# Fitting a minibinder to a Dabb family protein

An acidic protein surface poses a chemical problem: a binder must cover its nonpolar patches without stranding the carboxylates between them. This site, on a Dabb family protein from Oscillospiraceae, mixed glutamates with methionine, phenylalanine and proline.

Target sequence (possibly a single domain): MIHYLLLKFKPGFFSDEVFSMAVEVFTGIGKALAGIEDVQVSRNCIPRDTNADLLVRMTLEGHEALEAYLEHPLHRSFAEEIEPCISRRLTFDCMEMERLERRETS

Starting binder, 93 residues: NEYEREIEELLKKLSPSDRKIAEEVVKRAKEILEEARKTGDYPKAFSQILKFIMQKRKEMPNGNGKDARKIFALIAKQIVDEGDAYEEALANQ

Computed backbone of the complex, before any changes:
């Protein structure tokens, strides 16, 4: 399962310092928790008003890994501290390959 | 003000060691806000305090605990809210 987070900040609030903190937070969570791989933290490279400022992407083994990530103290601390300066937040969760006509149980 | 009163109540809930470090963050936040009032650069103030919080949280045995998180979130919010008021005042000139 792939988890995406897109953040857009109020003008001026997305600094090199904030980006460096995001990198430290999300890569640290990825190292601390089992079931998290391929952590990516990236800046927007195309200056358009429809684009976010920050992308976080990670591969999660399943729903339990997502819950552990969301409840992780570093995630909570970061999310709570930046919340006042976020103008838009979007998340998206998908499978690496989705089969629409067949649903396997287990 | 309202932030200061709420922060003081939360500080009382911390262990002595965590409280000592959180009080350093509160003191630094006041200094950063005073500078922002002179320059109008609230985005810079926000970056400075987040960096300081991140460094000081590593020194706290329970720096990611509920009460510490609330204190640090209020500090960050105070800076952003004051910056919003500053921008609003400029727009009314």
């Amino acid at each position: 399962m792939i988890h995406y987070l897109l953040l857009k900040f109020k003008p001026g609030f997305f600094s090199d310092e904030v980006f460096s903190m995001a990198v430290e937070v999300f890569t640290g969570i990825g190292k601390a928790l089992a079931g998290i791989e391929d952590v990516q933290v990236s800046r927007n490279c195309i200056p358009r008003d429809t684009n976010a400022d920050l992308l976080v992407r990670m591969t999660l083994e399943g729903h339990e890994a997502l819950e552990a990530y969301l409840e992780h103290p570093l995630h909570r601390s970061f999310a709570e501290e930046i919340e006042p300066c976020i103008s838009r937040r979007l998340t998206f969760d998908c499978m690496e390959m989705e089969r629409l006509e067949r649903r396997e149980t287990s | 003000n309202e932030y200061e009163r709420e922060i003081e109540e939360l500080l009382k809930k911390l262990s002595p060691s965590d409280r000592k470090i959180a009080e350093e963050v509160v003191k630094r936040a006041k200094e950063i806000l005073e500078e922002a009032r002179k320059t109008g650069d609230y985005p810079k103030a926000f970056s400075q305090i987040l960096k300081f919080i991140m460094q000081k949280r590593k020194e706290m045995p329970n720096g990611n605990g509920k009460d510490a998180r609330k204190i640090f979130a209020l500090i960050a919010k105070q800076i952003v809210d004051e910056g919003d008021a500053y921008e609003e005042a400029l727009a009314n000139q």

All structures and binding effects here were computational predictions, with no experimental measurements behind them.

The binder met the target through helix 3, helix 4 and the loop between them. Each trial made replacements in the incumbent, the best design so far, and was judged against it.

## Helix 3 and its neighbours

Trial 1 combined Ile53 to Pro with Arg57 to Met, and drew a flag for a large predicted affinity loss. Arg57 had formed a salt bridge with target Glu81, whereas methionine only grazed target Ser77. Binder Asn64 also lost its hydrogen bond to that serine. Proline, lacking a backbone NH, may additionally have strained helix 3.

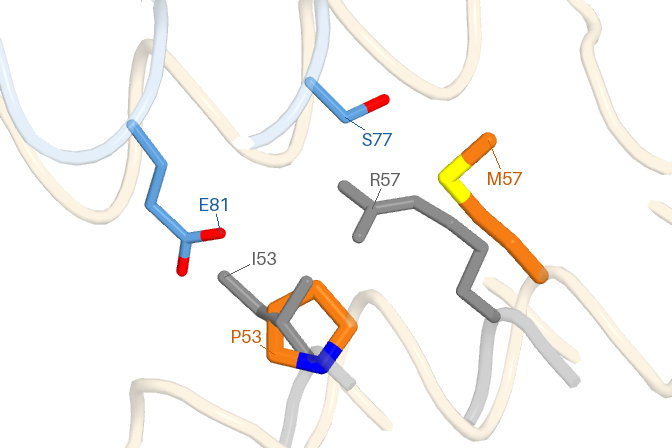
Arg57 to Met and Ile53 to Pro near target Ser77 and Glu81, with old side chains gray, new ones orange and target residues blue. Throughout, dashed lines are the polar contacts of just the one model drawn; the description keeps to bonds found in a majority of the models.

Should the binder carry Pro43 to Val and Lys51 to Tyr, as in trial 2, its affinity was predicted to fall. Valine kept proline's contacts with target Gly12 and Phe13, and tyrosine reached target Glu17. Binder Leu50 slipped off target Glu81, but the contacts offered no clear explanation.

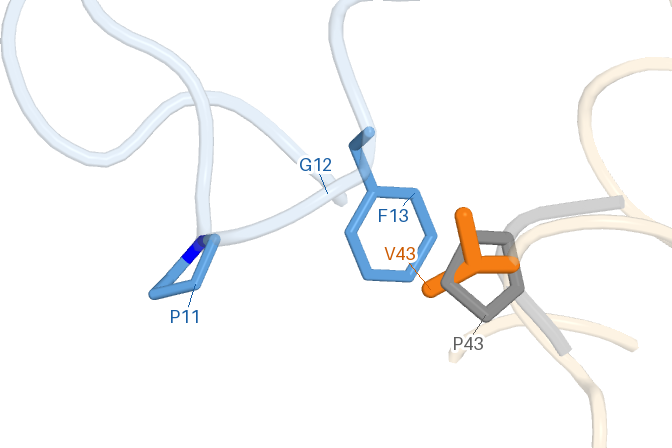
Pro43 to Val beside target Pro11, Gly12 and Phe13.

Given Tyr42 to Phe, Phe46 to Leu and Ala73 to Glu in trial 3, the model expected greatly diminished binding. Position 42 remained marginal, while the smaller Leu46 no longer reached target Val18. On helix 4, Glu73 put a negative charge where alanine had rested against target Glu80, suggesting repulsion.

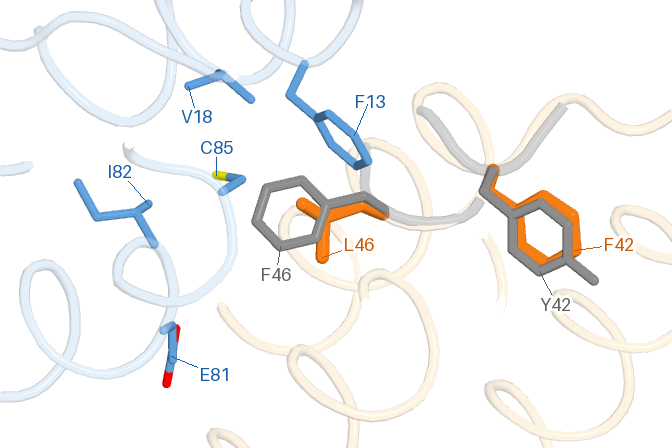
Phe46 to Leu and Tyr42 to Phe with target Phe13, Val18, Glu81, Ile82 and Cys85.

With Phe46 to Leu and Asn64 to Tyr, the binder of trial 4 would likely bind no differently. Leucine again gave up target Val18. In the binder's loop, tyrosine traded a hydrogen bond to target Ser77 for packing across target Pro73, Leu74 and Ser77. The effects may have cancelled, and the starting design stayed incumbent.

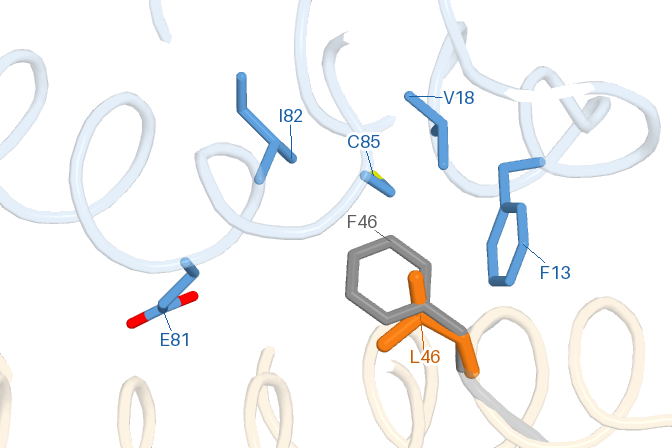
Phe46 to Leu among target Phe13, Val18, Glu81, Ile82 and Cys85.

## Around the target's Ser77, Glu80 and Glu81

As far as predicted binding went, trial 5's Met54 to Phe, Phe72 to Arg and Ala73 to Leu were together neutral. Phe54 extended methionine's contacts to target Val25. Arg72 bonded to target Ser77 and Glu81, where phenylalanine had scarcely engaged, and Leu73 shifted from target Glu80 to Pro84. New contacts did not guarantee a gain, and none of these replacements was kept.

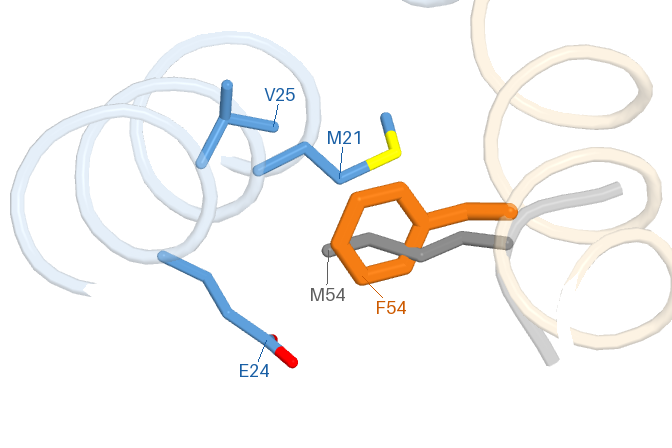
Met54 to Phe beside target Met21, Glu24 and Val25.

Trial 6, Arg57 to Pro with Arg69 to Gln, was flagged for a steep predicted loss of affinity. The salt bridges from Arg57 to target Glu81 and from Arg69 to target Glu80 both vanished, and binder Asn64 let go. Glutamine removed a like-charge pairing with target Arg76, but any relief was apparently outweighed.

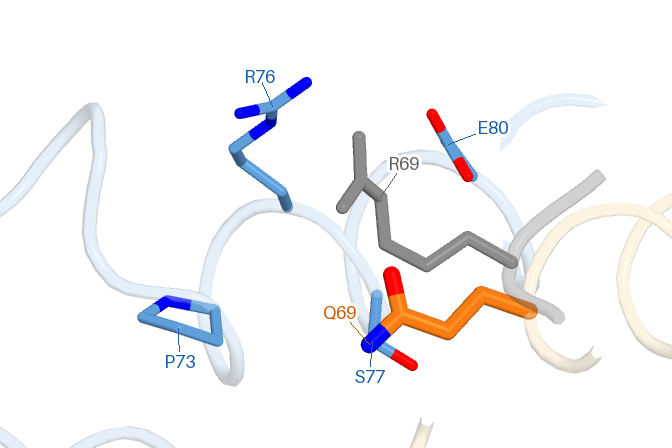
Arg69 to Gln near target Pro73, Arg76, Ser77 and Glu80.

Should the binder carry trial 7's Lys51 to Tyr and Arg69 to Trp, its modelled affinity would fall sharply. Tyr51 again touched target Glu17. Tryptophan lay against target Glu80 but could not balance its charge as arginine had, and binder Asn64 again disengaged.

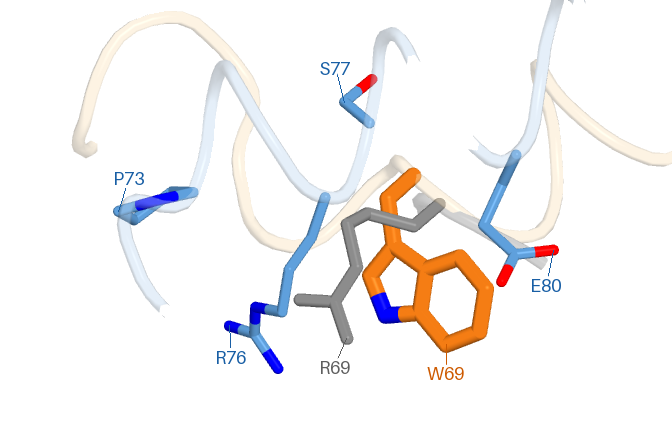
Arg69 to Trp near target Pro73, Arg76, Ser77 and Glu80.

Given Ser47 to Phe and Arg69 to Ser in trial 8, much weaker binding was expected. Phe47 exchanged a hydrogen bond to target Ser15 for contact with target Glu17 and Met21, while Ser69 hardly reached the target. Amide, aromatic and small substitutes for Arg69 had all accompanied large setbacks. Its charge and reach probably mattered, although it was never changed alone.

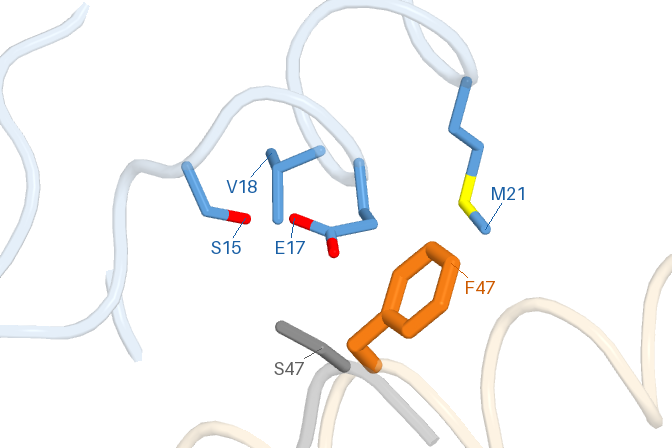
Ser47 to Phe with target Ser15, Glu17, Val18 and Met21.

## The edges of the site

If given Lys58 to Ser and Val80 to Trp, as in trial 9, the binder was predicted to bind far worse. No reliable bound arrangement emerged, so explanations were tentative. Serine could not reproduce lysine's salt bridge to target Glu24, and tryptophan may have been too bulky for valine's place against target Pro84.

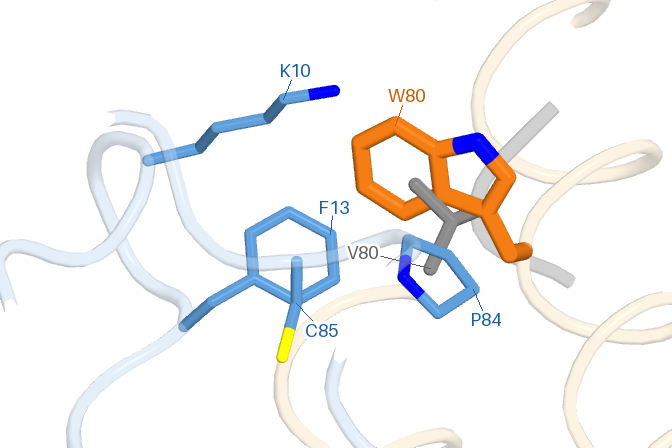
Val80 to Trp near target Lys10, Phe13, Pro84 and Cys85.

In trial 10, Pro43 to Asp with Arg57 to Asn proved highly detrimental to computed binding. Again the complex could not be modelled with confidence. Aspartate plausibly suited the nonpolar contact with target Gly12 and Phe13 poorly, and asparagine lacked the charge to pair with target Glu81.

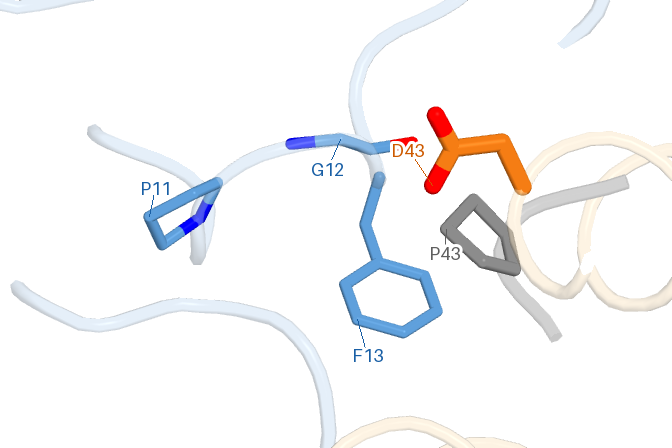
Pro43 to Asp beside target Pro11, Gly12 and Phe13.

Trial 11, Asn64 to Tyr with Phe72 to Tyr, was flagged for a predicted affinity gain, and both entered the incumbent. Tyr64 again spread over target Pro73, Leu74 and Ser77, now with binder Phe46 intact. Either ring at position 72 only brushed target Glu81, so the broader packing of Tyr64 seemed the likelier cause.

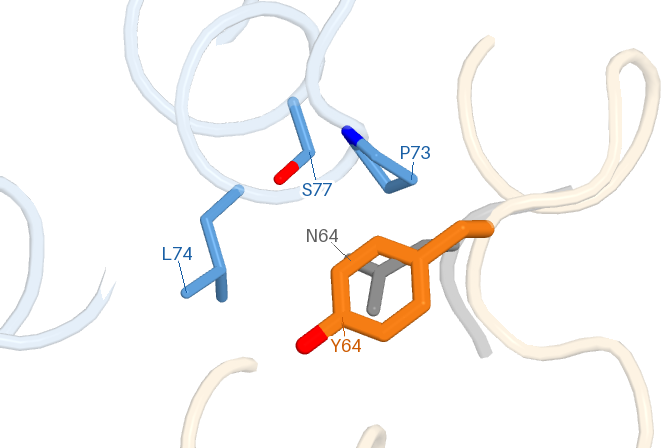
Asn64 to Tyr with target Pro73, Leu74 and Ser77.

## The faces of helices 3 and 4

Should the binder carry Met54 to Arg and Tyr72 to Phe, as in trial 12, its affinity was expected to rise. Methionine had simply leaned on target Met21 and Glu24. Arginine kept the Met21 contact, formed salt bridges with target Glu17 and Glu24, and hydrogen-bonded to target Ser20. That apparently outweighed binder Ser47's lost hydrogen bond and binder Phe46's reduced packing. Position 72 stayed peripheral as it reverted, and this design became the incumbent.

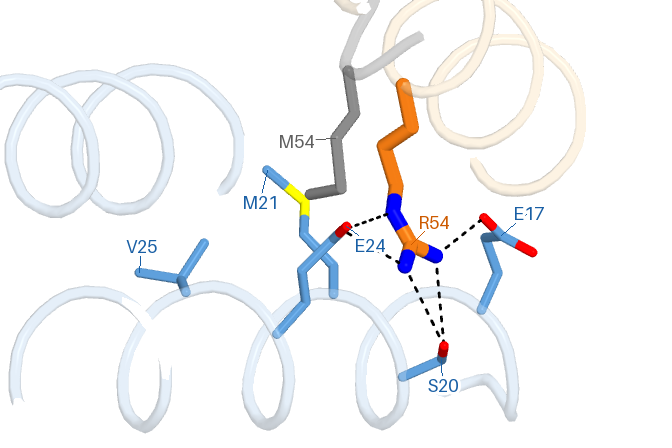
Met54 to Arg with target Glu17, Ser20, Met21, Glu24 and Val25.

Given Ile49 to Val, Ala68 to Ser and Ala76 to Leu in trial 13, the model expected improved binding, and all three were carried forward. Only position 76 steadily touched the target, with leucine offering more surface to target Glu81. Binder Phe46 gained target Ile82, and binder Leu50 gained target Glu17 and Val18. The helices may have settled more snugly, but no single replacement could be credited.

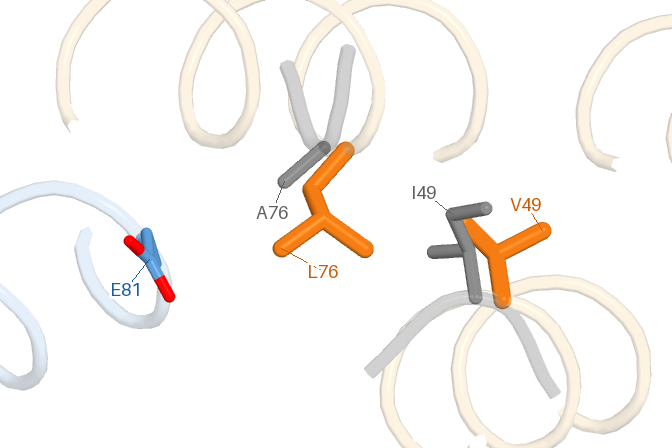
Ala76 to Leu and Ile49 to Val with target Glu81.

With Ile21 to Val and Lys51 to Gly, the binder of trial 14 would likely bind about as before, so the incumbent stood. Position 21, in helix 2, made no lasting target contact either way. Glycine gave up most of lysine's contact with target Glu17, suggesting that it contributed little.

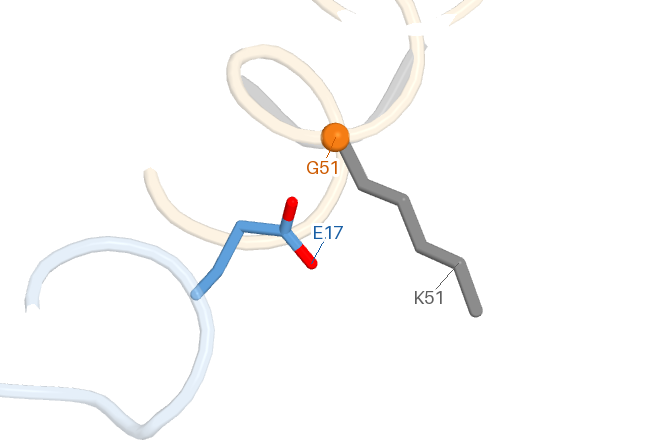
Lys51 to Gly beside target Glu17.

For predicted binding, trial 15's Lys58 to His with Asp84 to Pro was detrimental. Position 58 only skimmed target Glu24 before and after. Proline, however, erased Asp84's salt bridge with target Lys10 and may have disturbed helix 4, making it the likelier cause.

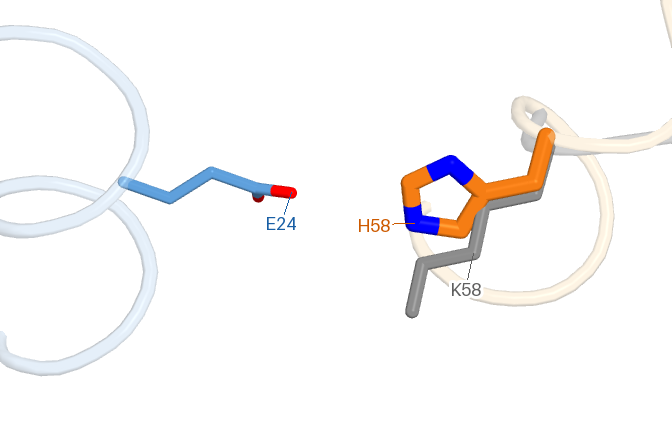
Lys58 to His beside target Glu24.

Trial 16 joined Pro43 to Ile, Phe72 to Val and Ala73 to Leu, and was flagged for a large predicted affinity loss. Ile43 and Val72 kept their predecessors' partners, but Leu73 left target Glu80 and Glu81 for Pro84. Binder Tyr64 lost target Leu74 and Ser77, and binder Phe46 lost target Ile82. Since Leu73 had also appeared in a neutral trial, the combination may have shifted the fit.

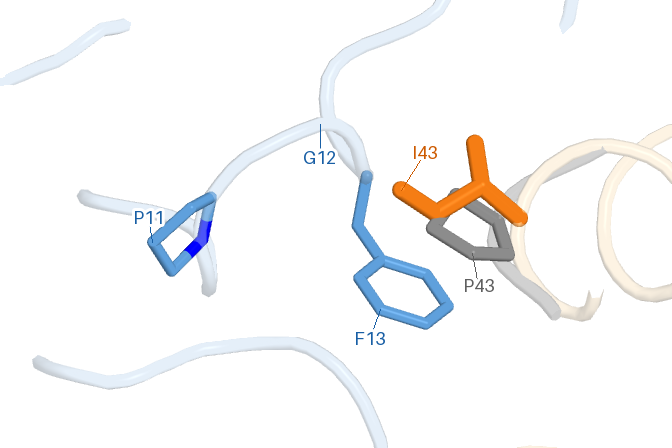
Pro43 to Ile beside target Pro11, Gly12 and Phe13.

## What the target wanted

The best design came from trial 13 and carried Val49, Arg54, Tyr64, Ser68 and Leu76. It was predicted to bind far better than the start, through a confidently modelled interface.

Final binder: NEYEREIEELLKKLSPSDRKIAEEVVKRAKEILEEARKTGDYPKAFSQVLKFIRQKRKEMPNGYGKDSRKIFALILKQIVDEGDAYEEALANQ

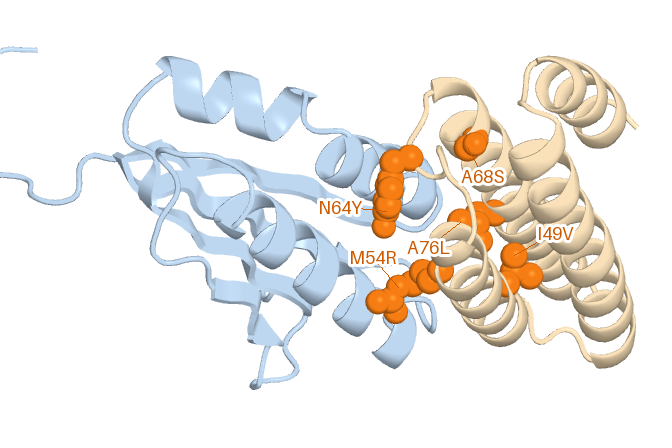
The final complex, with the target pale blue, the binder pale orange and side chains differing from the start as orange spheres.

The predictions favored long, positive side chains facing the target's glutamates: binder Arg54 for Glu17 and Glu24, Arg57 for Glu81, and Arg69 for Glu80. Binder Asp84 supplied the opposite charge for target Lys10.

They also favored well-fitted packing. Binder Pro43, Phe46, Leu50 and Val80 covered the region around target Phe13, Val18, Met21 and Pro84. Binder Tyr64 laid its ring on target Leu74 and Ser77, while Ala73, Phe72 and Leu76 sat against target Glu81.

The changes to avoid, all inferred from combined replacements, were removing Arg57 or Arg69, replacing Pro43, introducing proline within these helices, putting a bulky ring at binder position 80, and adding negative charge beside target Glu80.